Designing a nanobody against toxin RelE

The target is toxin RelE from Gammaproteobacteria: MFSANIIRAAFKELSKLPVGLKVSMIEAIEELEAAGTDLKEPKVRDIGNGLKELRVNASEGIARGFFFFAVGQQFYVVHILQKKTQKTPKKSLDLANQRMKEIKRSLNNV

The starting nanobody, numbered sequentially like the target: QVQLVESGGGLVQAGGSLRLSCAASGSLSNTRRRGWYRQAPGKQRELVAAIFRSGIIAYADSVKGRFTLSRDNAKNTVYLQMNSLKPEDTAVYYCNVRRRRDYWGQGTQVTVSS

Computed backbone of the complex, before any changes:
């Protein structure tokens, strides 16, 4: 069983989702806690360089949660967005990658 | 199995408050969420508030700032404090526990008069 770490910036993004997408995202994160690396396509997509995408939908549309696995059976949720289109914007991918790098640097400073 | 007992419903004037309670018994291990849904006549059941295993609480937009969900783990009880009640809050309120499946209470009527 993995431990979820929702960084503060991602928690703010989660809080802004419509309630149906918020519930679906929280339930998906909890499913990821239980299944860990066993959770696969179509629910989880590999973005590259360790970054992964958690995919949810509800009556309000589609949302994505970006996360990466860390040592000690943990994962970090670094960015959450509600999608207006089928493609994830480059801006969101860049933000998620930037946040992942910042967290990895922080974890190595111990 | 899980059994749920709601209490605290009733008739109240607009602007008033009520506190709903939901005591749970039976097996609660691996509970994913607990909370409250409501259903007005002729409408679909809708989420009011839920607390997840993580401790995150979600509220419907229509009740944010007026309703507060809390829990007492020693009593296996969740509470819904409902302040600034409006006639549109009139509904049957159902306690919910989600494990592998959803468990529901019998419902408690809340009626808000103008």
């Amino acid at each position: 069983m993995f431990s979820a770490n929702i960084i503060r910036a991602a928690f703010k993004e989660l809080s802004k989702l419509p309630v149906g997408l918020k519930v679906s995202m929280i339930e998906a994160i909890e499913e990821l806690e239980a299944a860990g690396t066993d959770l696969k396509e179509p629910k989880v997509r590999d973005i590259g360089n360790g970054l992964k995408e958690l995919r949810v939908n509800a009556s309000e549309g589609i949302a994505r949660g970006f996360f990466f696995f860390a040592v000690g059976q943990q994962f970090y949720v670094v960015h959450i967005l509600q999608k207006k289109t089928q493609k994830t914007p480059k801006k969101s991918l860049d933000l998620a990658n930037q946040r992942m790098k910042e967290i990895k640097r922080s974890l190595n400073n111990v | 199995q899980v059994q749920l007992v709601e209490s605290g419903g009733g008739l109240v004037q607009a602007g008033g408050s009520l506190r709903l309670s939901c005591a749970a018994s039976g097996s609660l291990s691996n509970t994913r969420r607990r909370g409250w849904y409501r259903q007005a006549p002729g409408k679909q059941r809708e989420l009011v508030a839920a607390i997840f295993r993580s401790g995150i609480i979600a509220y419907a937009d229509s009740v944010k700032g007026r309703f507060t969900l809390s829990r007492d783990n020693a009593k296996n009880t969740v509470y819904l404090q409902m302040n600034s009640l409006k006639p549109e809050d009139t509904a049957v309120y159902y306690c919910n526990v989600r494990r592998r499946r959803d468990y529901w209470g019998q419902g408690t009527q809340v009626t808000v008069s103008s």

Nothing here was measured: all structures and effects on binding are computed predictions.

Problem: What does R32→D + R53→I, in the nanobody's CDR1 and CDR2 loops, do to the starting baseline?

Solution: The modelled interface deteriorates sharply, and the baseline stays. R32 lay near the target's E27 and E30, and R53 made a backbone hydrogen bond to E30; now no reliable binding pose emerges. Losing two positive charges and adding a negative one beside glutamates is plausibly unfavorable, but neither edit can be singled out.

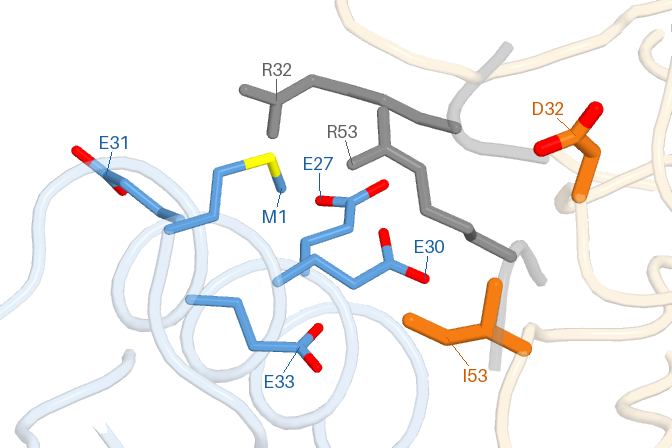
R32→D + R53→I near target E27, E30 and E31, with old side chains gray, new ones orange and target residues blue. Dashes in these pictures mark polar contacts in a single prediction; the discussion ignores those that don't recur across predictions.

Problem: How does R33→N, in CDR1, fare?

Solution: The modelled interaction gets stronger, making this candidate the baseline. R33's salt bridge to the target's E27 becomes a hydrogen bond from asparagine, while the binder's R98 gains a salt bridge to E27. The shorter side chain may let two residues share that glutamate.

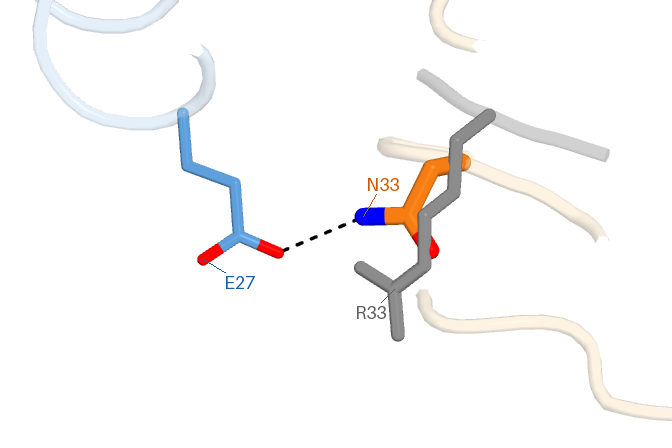
R33→N with target E27.

Problem: What follows from R32→K, in CDR1?

Solution: The modelled interface holds steady, so the baseline stays. Arginine grazed the target's E27 and E30; lysine grazes only E30. The charge is preserved, and little contact was at stake.

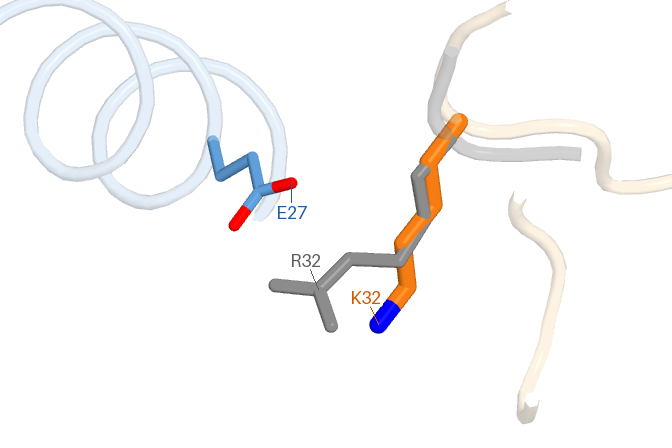
R32→K with target E27.

Problem: What about N33→W + R53→S, spanning CDR1 and CDR2?

Solution: The modelled interaction gets much weaker, and the candidate is dropped. N33 and the backbone of R53 hydrogen-bonded to the target's E27 and E30, respectively; now the binder cannot be placed with confidence. Tryptophan's bulk, the lost charge or both could be responsible.

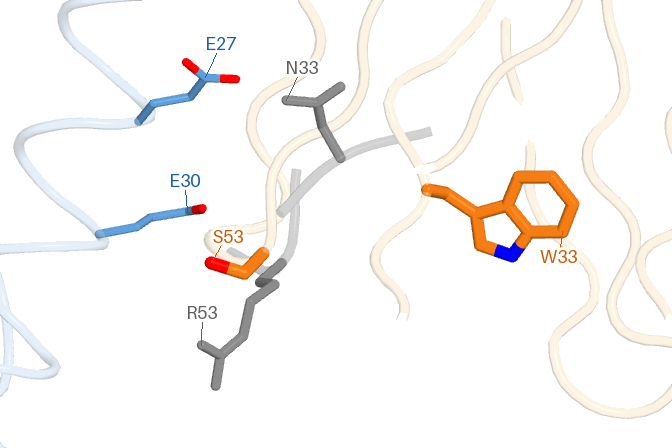
N33→W + R53→S laid onto the earlier pose, with target E27 and E30.

Problem: How does N33→Y compare with the baseline?

Solution: The modelled interaction is about as strong, and N33 stays. Tyrosine trades the hydrogen bond for packing against the target's V23 and E27. Binder K64 gains a hydrogen bond to the backbone of target S15, while binder F52 loses contact with E27. These changes seem to cancel.

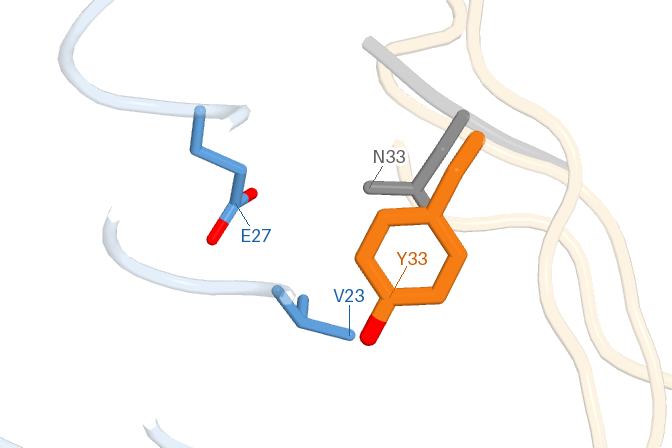
N33→Y with target V23 and E27.

Problem: Does I56→L, in CDR2, make a difference?

Solution: The modelled interface is essentially unchanged, and I56 stays. Both side chains rest against the target's F11 and I26, a hydrophobic patch that apparently accepts either shape.

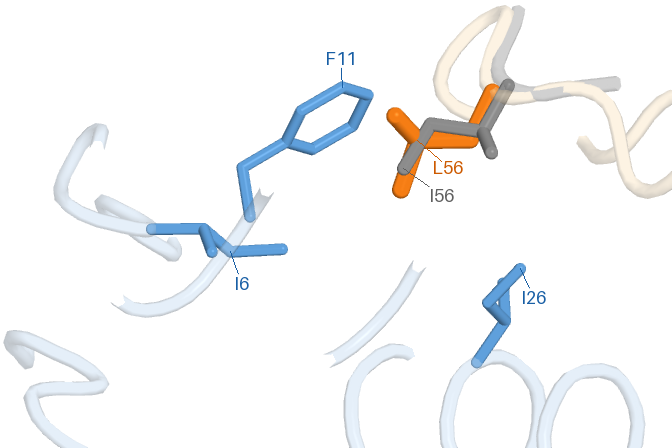
I56→L with target I6, F11 and I26.

Problem: What is the effect of N33→S?

Solution: The modelled interface deteriorates, so asparagine remains. Serine only brushes the target's E27, probably being too short to keep the hydrogen bond. Binder F52 also loses its packing against target E30.

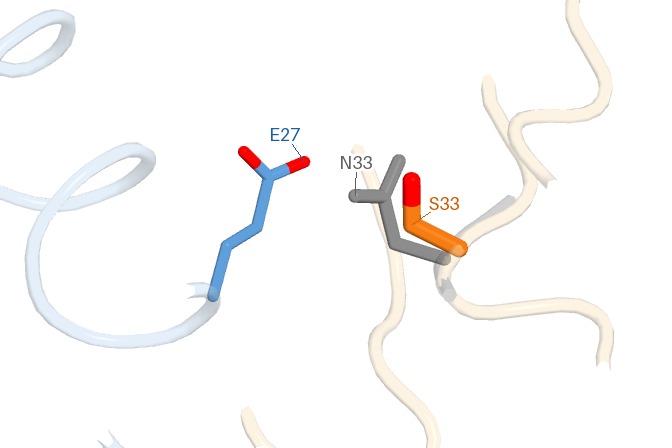
N33→S with target E27.

Problem: What happens with F52→H, in CDR2?

Solution: The modelled interaction gets far weaker, and the edit is discarded. Phenylalanine lay across the target's V23, I26, E27 and E30; histidine yields no dependable pose. Its polar ring probably suits the hydrophobic valine and isoleucine poorly.

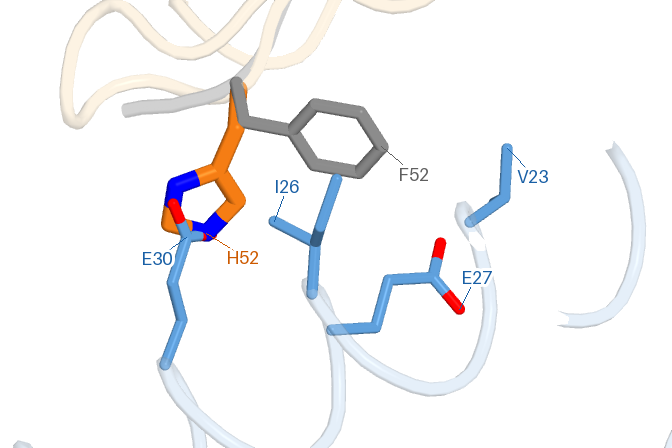
F52→H laid onto the earlier pose, with target V23, I26, E27 and E30.

Problem: And F52→Y + Y59→V, both in CDR2?

Solution: The modelled interface deteriorates severely, leaving the baseline in place. F52 covered that same target patch, while Y59 only skimmed the target's V19 and K22; the candidate has no trustworthy pose. A hydroxyl at 52 may be hard to bury, but the edit at 59 could also be responsible.

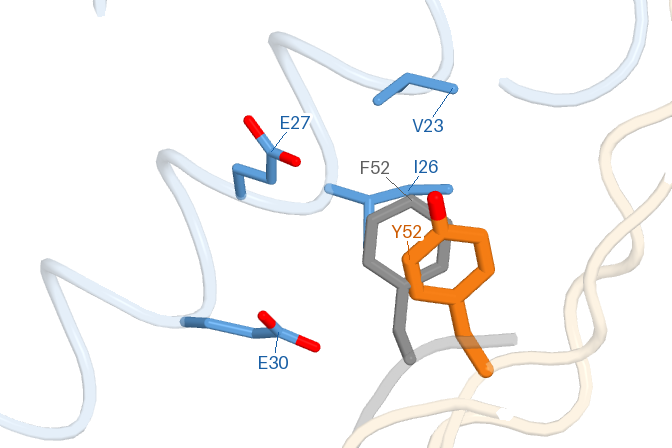
F52→Y with target V23, I26, E27 and E30.

Problem: Where does R32→K + A58→V, in CDR1 and CDR2, lead?

Solution: The modelled interface improves, and both edits enter the baseline. K32 packs against the target's E27, which arginine only grazed. V58, like alanine, contacts target K22, and binder F52 loses contact with target E30. Since R32→K alone was neutral, the gain probably depends on valine, alone or with lysine. It may offer more nonpolar surface to K22's hydrocarbon stem.

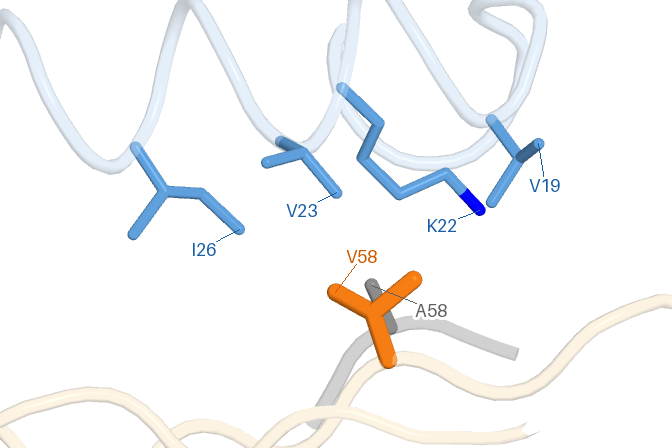
A58→V with target V19, K22, V23 and I26.

Problem: What does S54→P do in CDR2?

Solution: The modelled interaction gets drastically weaker, so serine stays. S54 hydrogen-bonded to the target's E30 through both backbone and side chain; with proline, no convincing pose is found. Proline has neither a backbone NH nor a hydroxyl to donate these bonds, and may also distort the loop.

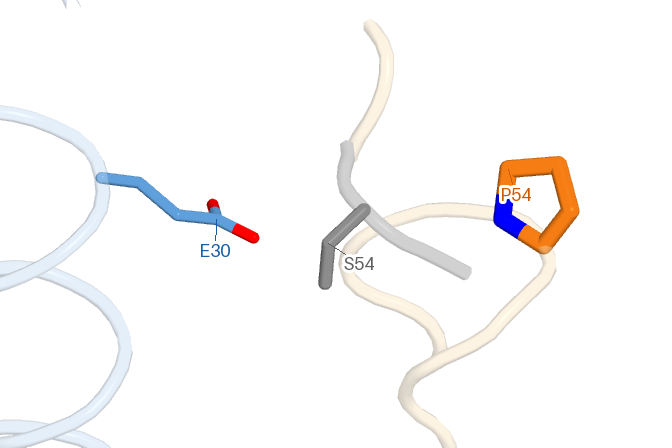
S54→P laid onto the earlier pose, with target E30.

Problem: How does the design respond to R98→F, in CDR3?

Solution: The modelled interface deteriorates greatly, and R98 is kept. Arginine formed a salt bridge with the target's E27, which uncharged phenylalanine cannot do, and the pose becomes uncertain. That charge pair appears to be an anchor.

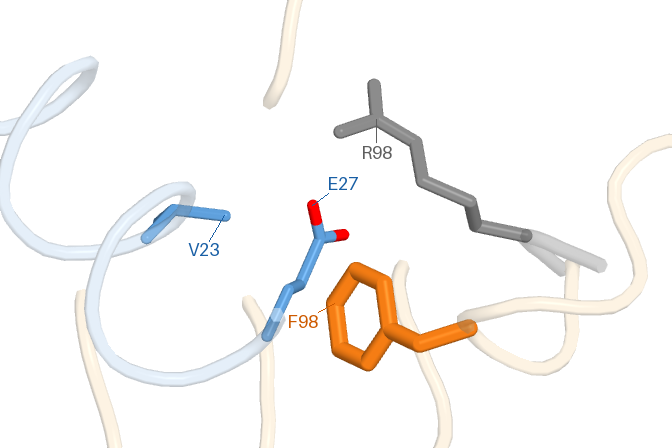
R98→F with target V23 and E27.

Problem: What comes of F52→M?

Solution: The modelled interaction gets stronger, giving a new baseline. Methionine keeps phenylalanine's contacts with the target's V23, I26 and E27, and binder L47 and V58 now also pack against V23. A flexible nonpolar chain may let these neighbors settle closer, apparently outweighing the new proximity of two positive charges, binder K32 and target K43.

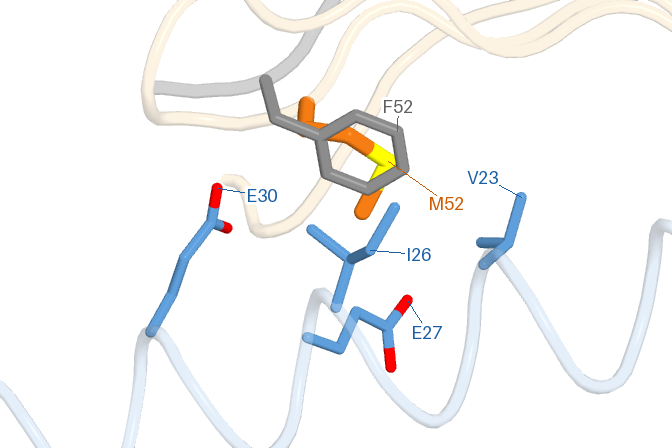
F52→M with target V23, I26, E27 and E30.

Problem: How does N33→V + I56→S, in CDR1 and CDR2, turn out?

Solution: The modelled interaction gets far weaker, and neither edit is kept. N33 hydrogen-bonded to the target's E27 and I56 leaned on its I26; no credible pose remains. Valine's side chain cannot hydrogen-bond and serine offers little nonpolar surface, so either loss may matter.

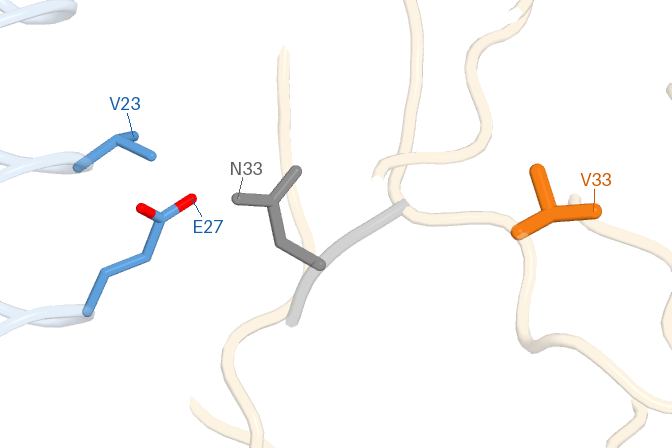
N33→V laid onto the earlier pose, with target V23 and E27.

Problem: What results from N33→Q + Y59→F, in the same two loops?

Solution: The modelled interface deteriorates, and the baseline stands. Glutamine loses asparagine's hydrogen bond and only brushes the target's V23 and E27, although binder K32 gains a salt bridge to E27. F59, like tyrosine, skims target V19. Glutamine's extra length may misplace its amide, but this pair cannot separate the edits.

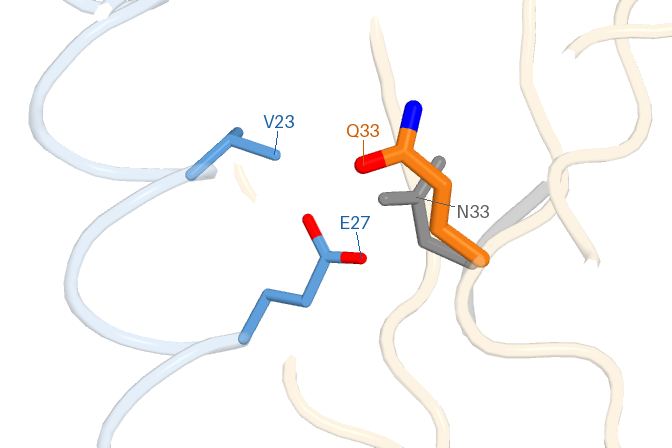
N33→Q with target V23 and E27.

Problem: What does R53→L, in CDR2, change?

Solution: The modelled interaction gets much weaker, so arginine stays. In this baseline R53 makes only glancing contact with the target's E30 and E31, yet leucine leaves no reliable pose. Direct contacts do not explain this. Longer-range attraction to the glutamates might, which also fits the candidates carrying isoleucine or serine here.

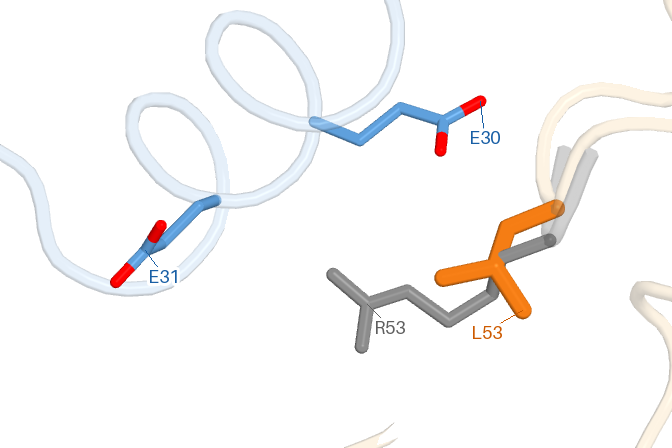
R53→L with target E30 and E31.

Problem: What does Y59→F do by itself?

Solution: The modelled interface stays about the same, and Y59 is retained. Either ring only skims the target's V19, so the hydroxyl seems dispensable. This points to glutamine as the likely liability in N33→Q + Y59→F.

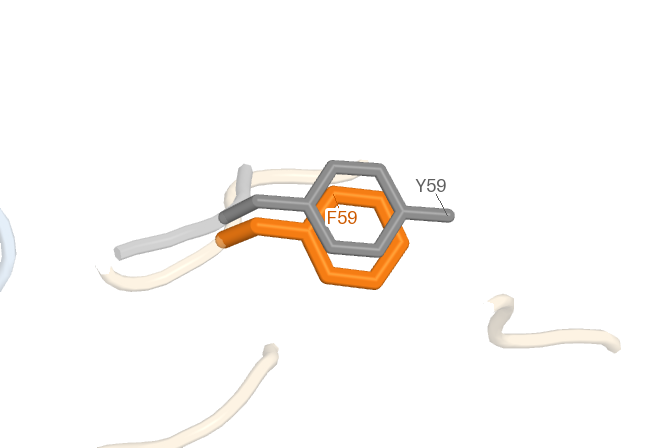
Y59→F, with no target residue close enough to be drawn.

The best design carries R32→K + R33→N + F52→M + A58→V. Its modelled interface improves greatly on the start and is predicted with confidence.

Its sequence is: QVQLVESGGGLVQAGGSLRLSCAASGSLSNTKNRGWYRQAPGKQRELVAAIMRSGIIVYADSVKGRFTLSRDNAKNTVYLQMNSLKPEDTAVYYCNVRRRRDYWGQGTQVTVSS

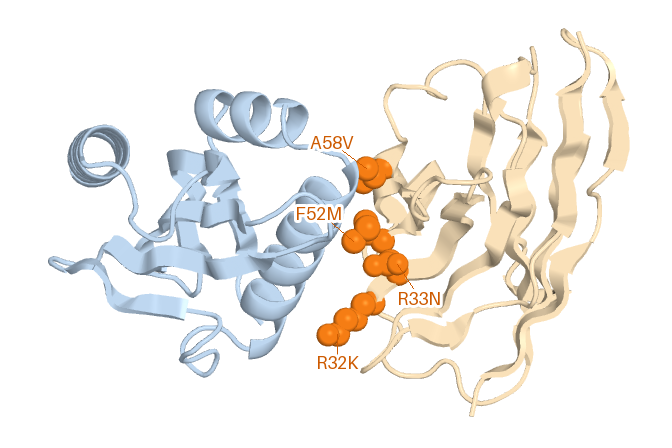
The final complex, with the target pale blue, the binder pale orange and side chains that differ from the start as orange spheres.

The predictions favor a binder that meets both the hydrophobic and acidic parts of one helical stretch of RelE. The target's V19, V23, I26 and the stem of K22 take nonpolar side chains from binder positions 47, 52, 56 and 58. Methionine does best among those tried at 52, valine appears helpful at 58, and isoleucine or leucine serves at 56.

For the acidic part, the predictions favor R98 and N33 paired with the target's E27, S54 hydrogen-bonded to its E30, and R53 near its E30 and E31. Tyrosine is a comparable option at binder position 33, position 32 accepts lysine or arginine, and 59 accepts tyrosine or phenylalanine.

The predictions argue against replacing the binder's arginines at 53 and 98 with hydrophobic residues, and against proline at 54, histidine at 52, and serine or probably glutamine at 33.